A nanobody against a CdiI immunity protein domain

The nanobody covers a helical surface of a CdiI immunity protein domain-containing protein, where acidic and amide side chains mix with a histidine and several hydrophobic residues. All structures and binding effects described here are computed predictions, not measurements.

Target: MPVQKYKKYYTLMFDQNKELFDHFAKIHHGYQADPSAWSDQFHQVGQDIKDVMRDWERRLCSGTERGHYAQYSSKLAEKFWLEIKQEFPLIDEVGLIKKQLAHSRLLKK

Starting nanobody: QVQLVESGGALVQPGGSLRLSCAASGFPLRLYYMRWYRQAPGKEREWVAGMRGYTGSTSYEDSVKGRFTISRDDARNTVYLQMNSLKPEDTAVYYCNVGIDGDYWGQGTQVTVSS

Predicted starting complex, target first:
């Protein structure tokens, strides 16, 4: 059975960045259990994670962004992010620091 | 077990240069956001520069932009602050910092810029 393009790209992204993603998996787990204790690492390392994910989304959708292929690229991107959210369900919370103001360095540059 | 050790502070004349080092142990610094802070006598500790672990993206406080450069050597688990065109207002104790499951700081290294 041929592997779906979005699953192939997800696997390649993970394999080529394995140390970072394994690290973030630990941070993500810690954040789920104790957001205030893990907030700094989650939002800082999470920005690196999202940058990598966006780069691979661009690679996935390359050559399908133009003309009549726009809806196909949108469906690929959607499925790619669904694969991501199975491992990292809180990924969309990266960057929402303003809701966690207590006892944190979140306003540091 | 997390430890940060700063070094390289010295007395220099205005316009001079220094390179500060922060040797890290107990964690791989290449995966963490590392910061430099400084504290002048009678002032609050202030952020100077930061470097993201994986991407290596850097950011700087406005008064040091163009003069200071944060960098790292992953093999030595060490982060650096290259300080050029030093001014008397740069006189401070310089600290490196990492947030893991809390804040960790080194002991600091004294930089004095004076004629």
């Amino acid at each position: 059975m041929p592997v779906q393009k979005y699953k192939k790209y997800y696997t390649l992204m993970f394999d080529q960045n394995k140390e970072l993603f394994d690290h973030f998996a630990k941070i993500h787990h810690g954040y789920q259990a104790d957001p205030s204790a893990w907030s700094d690492q989650f939002h800082q390392v999470g920005q690196d994670i999202k940058d990598v994910m966006r780069d691979w989304e661009r690679r996935l959708c390359s050559g399908t962004e133009r003309g009549h292929y726009a809806q196909y690229s949108s469906k690929l991107a959607e499925k790619f992010w669904l694969e991501i959210k199975q491992e990292f369900p809180l990924i969309d919370e990266v960057g929402l620091i303003k809701k966690q103001l207590a006892h944190s360095r979140l306003l540091k540059k | 077990q997390v430890q940060l050790v700063e070094s390289g502070g010295a007395l220099v004349q205005p316009g001079g240069s220094l390179r500060l080092s922060c040797a890290a142990s107990g964690f791989p610094l290449r995966l963490y956001y590392m910061r430099w802070y400084r504290q002048a006598p009678g002032k609050e500790r202030e952020w100077v520069a930061g470097m993201r672990g994986y991407t290596g993206s850097t950011s700087y406080e406005d008064s040091v932009k163009g003069r200071f450069t944060i960098s790292r050597d992953d093999a030595r688990n060490t982060v650096y602050l290259q300080m050029n065109s030093l001014k008397p207002e740069d006189t401070a104790v310089y600290y490196c910092n990492v947030g893991i499951d809390g804040d960790y700081w080194g002991q600091g290294t004294q930089v004095t810029v004076s004629s």

Numbering runs sequentially along each chain. Substituted residues always belong to the nanobody, and their partners to the target. Each trial is compared with the baseline, the best design so far.

The first trial is R30Y+Y54M. In CDR1, Arg30 forms a salt bridge with Glu19. In CDR2, Tyr54 hydrogen-bonds to Asn17 and, through its backbone, Asp48, while lying against Leu20, Asp48 and Val52. The pair is predicted to diminish binding sharply and is dropped. No reliable pose emerges, and losing either the charge or the ring could be responsible.

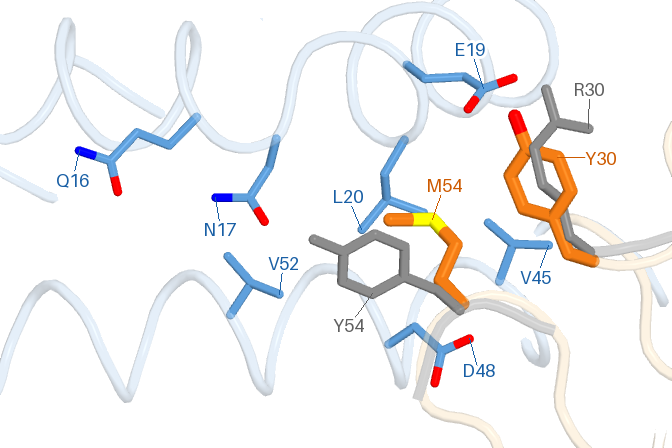
R30Y+Y54M laid onto the baseline pose near target Asn17, Glu19 and Leu20, with old side chains gray, new ones orange and target residues blue. Dashes in these pictures mark polar contacts in a single prediction; the description keeps to bonds found in a majority of the models.

Next comes L31F+D101K. Leu31 rests on Glu19 and His23, with a backbone hydrogen bond to the latter, while Asp101 in CDR3 grazes Ala37. Predicted binding is improved, and this becomes the baseline. Phe31 also reaches Leu20, and Lys101 lies against Trp38. The nanobody's Tyr32 gains hydrogen bonds to His23 and Gln41, although its Arg35 loses a salt bridge to Asp40. Fuller hydrophobic coverage and a better charge match to this acidic surface may both contribute.

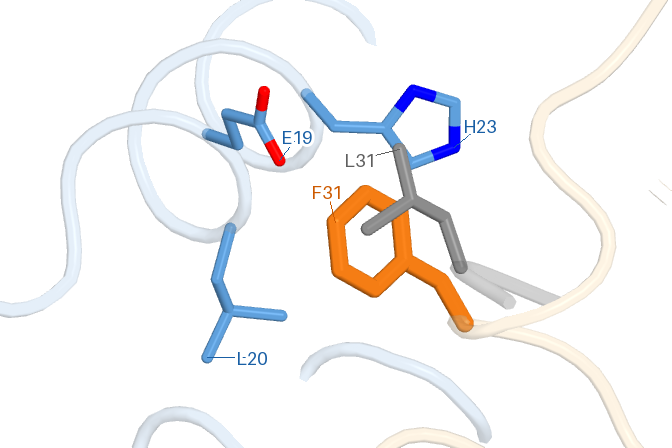
L31F beside target Glu19, Leu20 and His23.

F31L+Y32P+T55W follows. Phe31 covers Glu19, Leu20 and His23; Tyr32 hydrogen-bonds to His23 and Gln41 and also contacts Gln44 and Val45; Thr55 only brushes Asp48. The variant ranks far worse and is set aside, with no dependable pose. Leucine served at 31 before, so suspicion falls on proline distorting CDR1 or tryptophan crowding CDR2.

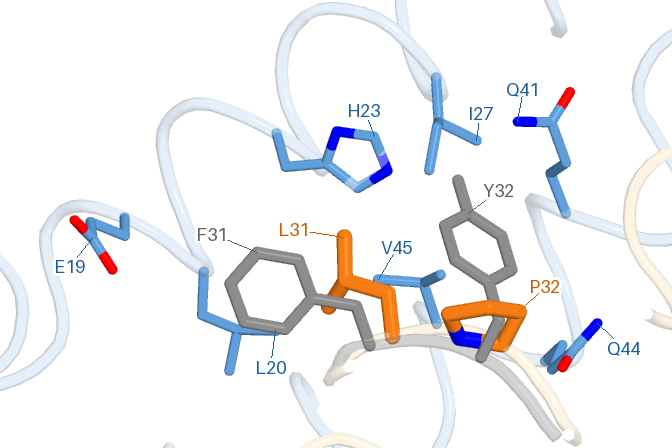
Y32P and F31L overlaid on the baseline pose near target His23, Gln41 and Val45.

Y32D+Y54E replaces the tyrosines that meet His23 and Gln41, and Asn17 and Leu20, respectively. The modelled interaction gets much weaker, and the baseline stands. The pose is uncertain, but carboxylates near the target's Asp48 and hydrophobic residues would plausibly bring repulsion and a cost for shedding water.

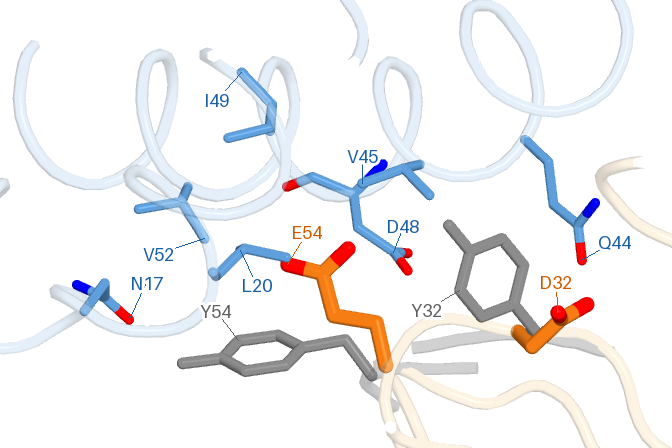
Y32D+Y54E overlaid on the baseline pose near target Leu20, Val45 and Asp48.

P28L+Y32R+Y54F alters the same tyrosines along with Pro28, which leans on His23. It is predicted to impair binding severely and is not kept. No convincing complex forms. Phenylalanine lacks the hydroxyl that presumably bonds to Asn17, though the CDR1 changes could matter as much.

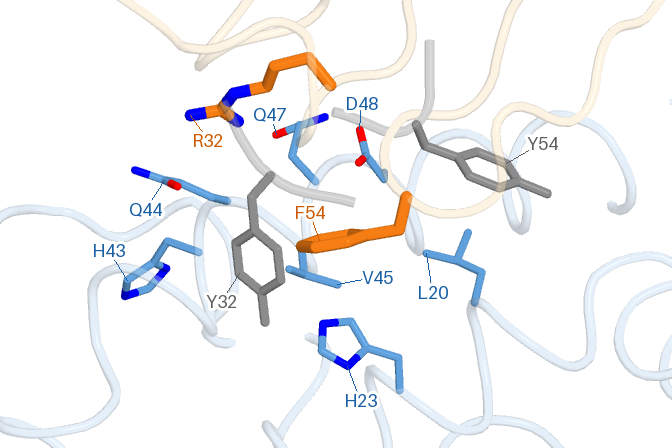
Y54F and Y32R near target Leu20, His23 and Asp48.

In R30N+Y33I, the outgoing residues are Glu19's salt-bridge partner and Tyr33, which bonds through its backbone to Gln44 and touches the target's terminal Lys109. Predicted binding is greatly reduced, so both are discarded. With no trustworthy pose, the lost salt bridge is one likely cause, and a branched side chain at 33 is another.

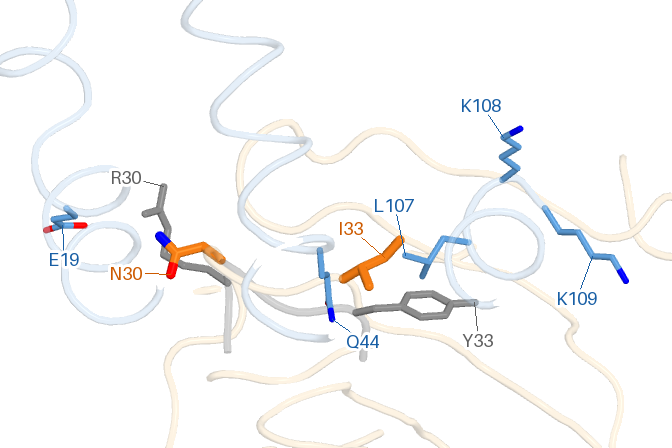
R30N+Y33I near target Glu19, Gln44 and Lys109.

P28Q+F31H+Y32F changes the CDR1 residues gathered around His23. This ranks much worse, leaving the baseline in place. The model cannot settle on a pose. Positions 28 and 31 become more polar while 32 loses its hydroxyl, which together may spoil the fit around the histidine.

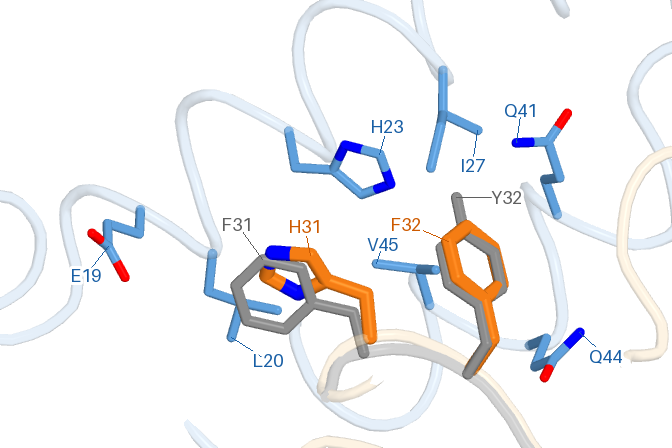
Y32F and F31H overlaid on the baseline pose around target Leu20, His23 and Gln41.

F31Y+T55I+D103P involves the ring over Leu20 and His23, plus Thr55 and Asp103, which lightly touch Asp48 and Arg105. The combination is predicted to diminish binding heavily and is dropped. No pose is reliable. A hydroxyl may be unwelcome near Leu20, or the other substitutions may disturb their loops.

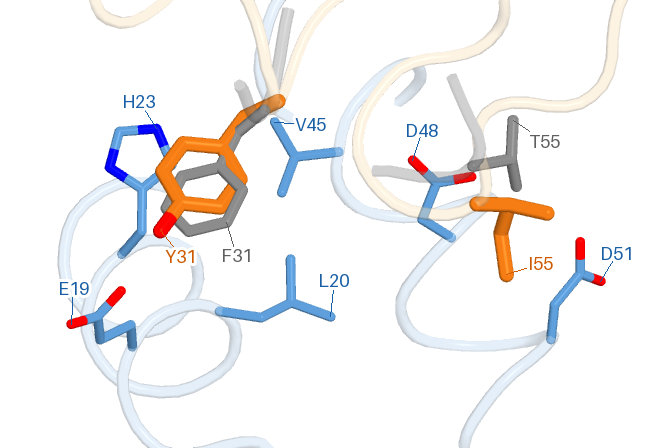
F31Y and T55I near target Leu20, His23 and Asp48.

F31L+Y32S shrinks the side chains that span the target from Glu19 to Val45. Predicted binding is essentially unchanged, and the baseline is retained. Leu31 keeps the same partners, while Ser32 keeps only a hydrogen bond to His23. The pose shifts, restoring the salt bridge between nanobody Arg35 and target Asp40, which may compensate. A ring at 32 is therefore dispensable in this setting.

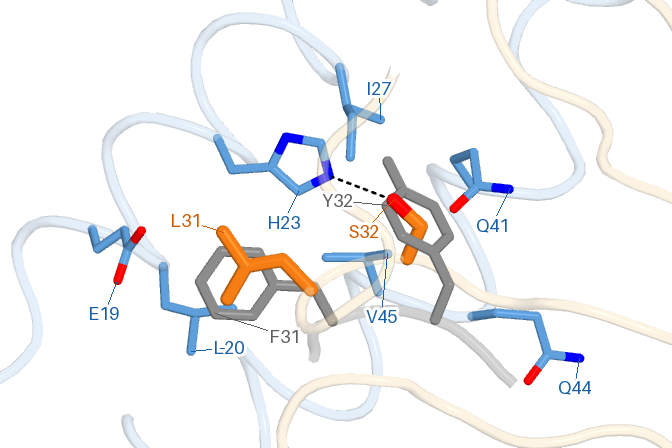
F31L+Y32S beside target Leu20, His23 and Gln41.

Y33N+G99V+D103E comes next. Tyr33 contacts Lys109, both it and CDR3's Gly99 make backbone hydrogen bonds to Gln44, and Asp103 skims Arg105. The modelled interaction gets stronger, and all three substitutions carry forward. Asn33 gives up Lys109 and settles against Gln44, Val99 adds contact with Asp40, and both keep their backbone bonds. Glu103 hardly reaches Lys108. Closer packing around Asp40 and Gln44 is the likeliest explanation, though no substitution is tested alone.

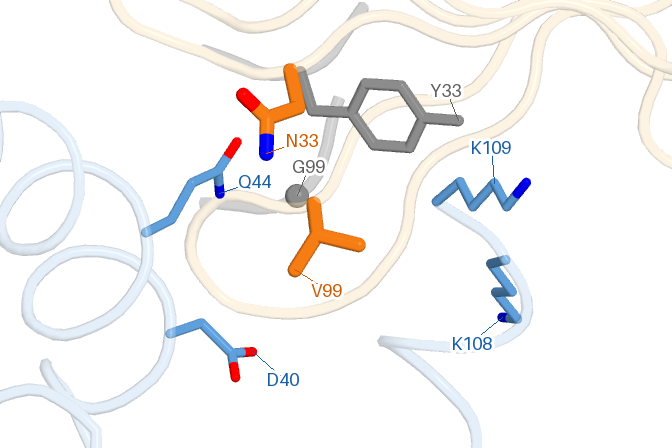
G99V and Y33N near target Asp40, Gln44 and Lys109.

In R52E+Y54F+I100R, Arg52 starts with salt bridges to Asp48 and Asp51, Tyr54 with its bond to Asn17, and Ile100 against Gln41. Predicted binding is steeply reduced, and the baseline holds. The pose is unresolved. Reversing the charge beside the aspartates probably causes repulsion, on top of any cost from the other changes.

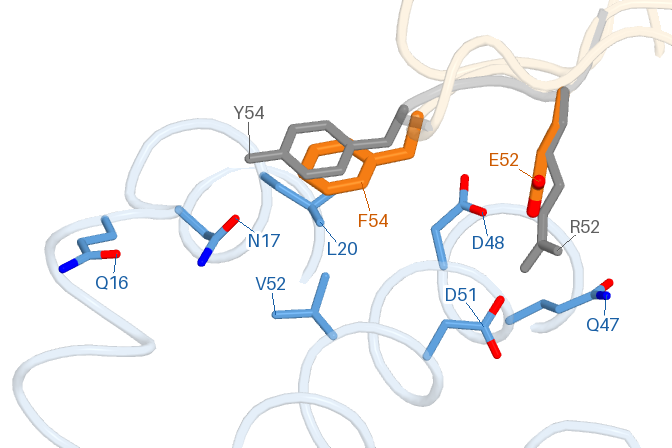
Y54F and R52E overlaid on the baseline pose near target Asn17, Asp48 and Asp51.

Y54I+E103Y exchanges the tyrosine on Asn17, Leu20, Asp48 and Val52, and the glutamate at the edge of Lys108. It ranks far worse and is abandoned, without a credible pose. Since Glu103 contributes so little contact, losing Tyr54's ring and hydroxyl seems the likelier cause.

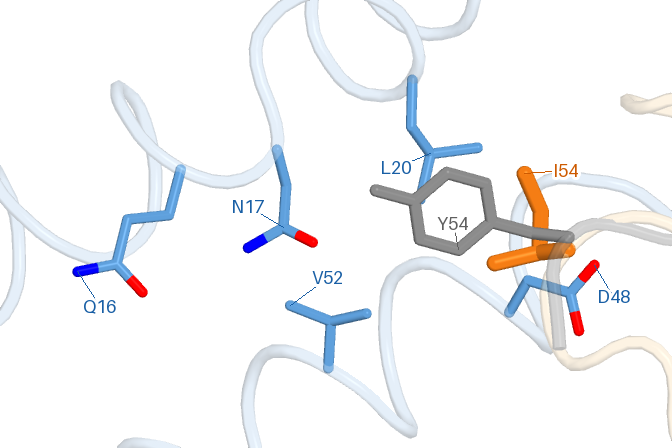
Y54I overlaid on the baseline pose near target Asn17, Leu20 and Val52.

R52Y+T55S replaces the arginine paired with Asp48 and Asp51 and the threonine just touching Asp48. The pair is predicted to impair binding greatly and is not adopted. Placement is uncertain, but a bulky, uncharged ring may suit this acidic patch poorly.

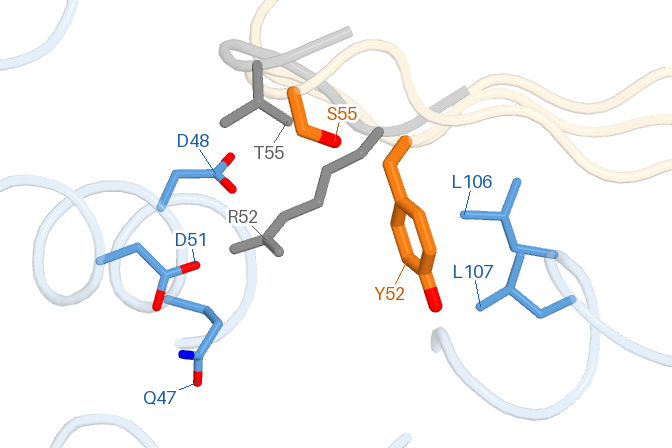
R52Y+T55S near target Asp48 and Asp51.

R52K+T55S+V99I revisits those residues and adds Val99, which sits on Asp40 and bonds through its backbone to Gln44. This is predicted to boost binding and becomes the baseline. Ile99 keeps the same partners, while neither Lys52 nor Ser55 holds a steady contact. The contacts do not explain the gain, although isoleucine may fill the space better. The salt bridges at 52 prove dispensable, and the tolerance of Ser55 here points to Tyr52 as the preceding trial's problem.

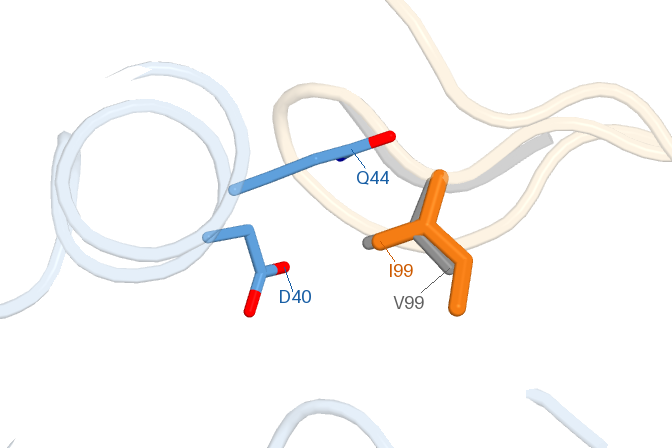
V99I beside target Asp40 and Gln44.

F31Y+I100H+E103F changes the ring on Glu19, Leu20 and His23, the isoleucine on Gln41, and a glutamate now without a steady partner. The modelled interaction gets far weaker, so the baseline stays. No firm pose results. Tyr31 again accompanies a large loss, consistent with a preference for nonpolar side chains there, though it is never isolated.

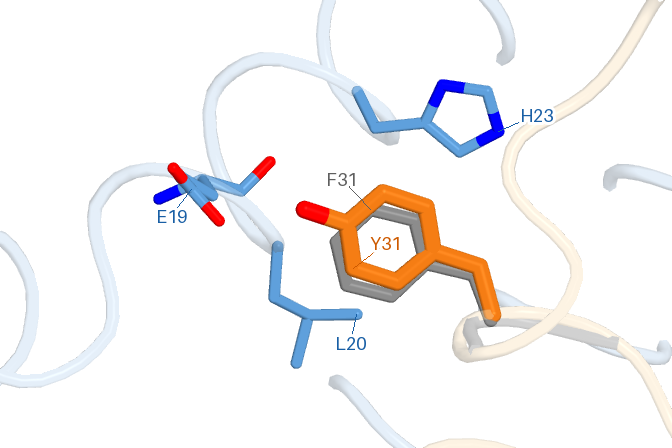
F31Y overlaid on the baseline pose beside target Glu19, Leu20 and His23.

I99G+I100A+K101R rewrites the CDR3 stretch in which Ile99 meets Asp40 and Gln44, Ile100 meets Gln41, and Lys101 meets Trp38 and Gln41. Predicted binding is strongly reduced, and the variant is dropped, its pose in doubt. Glycine served at 99 earlier, but trimming both isoleucines probably removes too much packing; arginine's part is unknown.

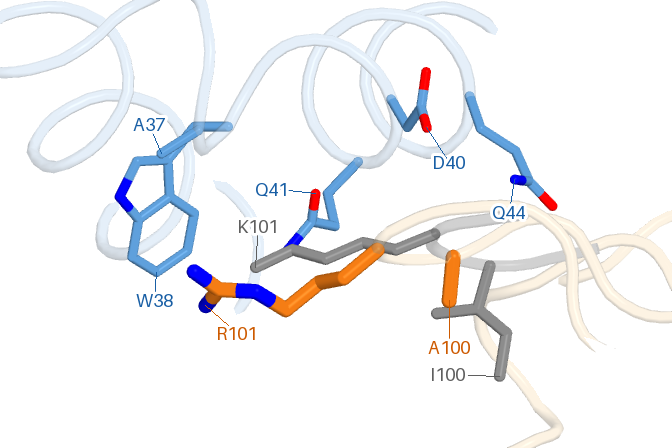
K101R and I100A near target Trp38, Asp40 and Gln41.

P28L+Y32R+I100A alters Pro28 on His23, Tyr32 between His23 and Val45, and Ile100 on Gln41. It ranks much worse and is not kept. Again no pose is dependable. A long, charged side chain at 32 may fit badly where tyrosine and serine are accepted, but the other substitutions also remove residues that contact the target.

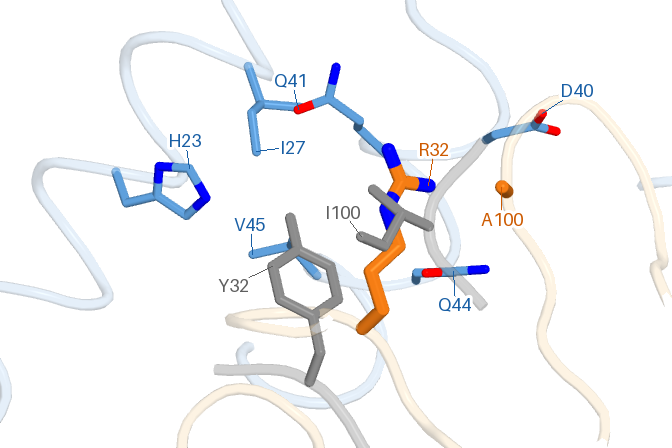
Y32R and I100A near target His23, Gln41 and Val45.

The best design carries L31F+Y33N+R52K+T55S+G99I+D101K+D103E. It ranks far better than the start, and its interface is predicted with confidence.

Final nanobody: QVQLVESGGALVQPGGSLRLSCAASGFPLRFYNMRWYRQAPGKEREWVAGMKGYSGSTSYEDSVKGRFTISRDDARNTVYLQMNSLKPEDTAVYYCNVIIKGEYWGQGTQVTVSS

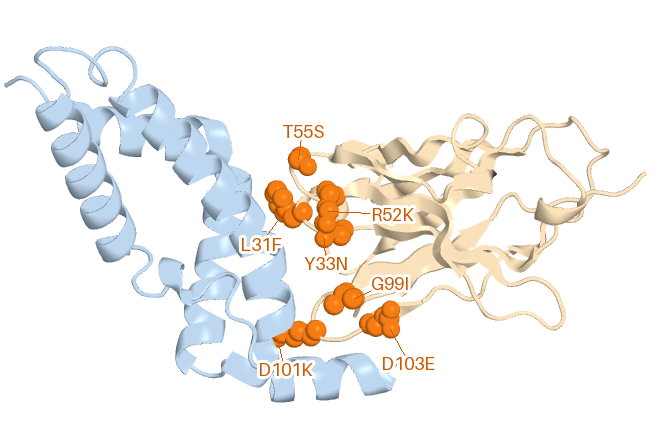
The final complex, with the target pale blue, the nanobody pale orange and side chains that differ from the start shown as orange spheres.

The predictions favor a nanobody whose CDR1 wraps the target's His23, with proline at 28, phenylalanine or leucine at 31, and a hydrogen-bonding tyrosine or serine at 32, while Arg30 pairs with Glu19. In CDR2 they favor Tyr54, which bonds to Asn17 and covers Leu20 and Val52; every variant replacing it ranks far worse. Along the target's Trp38 to Gln44 stretch, they favor branched hydrophobic side chains at 99 and 100, lysine at 101, and backbone hydrogen bonds from 33 and 99 to Gln44 and from Gly102 to Asp40.

Positions 52, 55 and 103 need no steady contact, but the better designs keep 52 positive, 55 small and 103 acidic. The predictions argue against acidic residues facing Asp48, polar rings at 31, proline or charge at 32, and stripping bulk from CDR3. Because every trial combines substitutions, these preferences for individual positions remain inferences.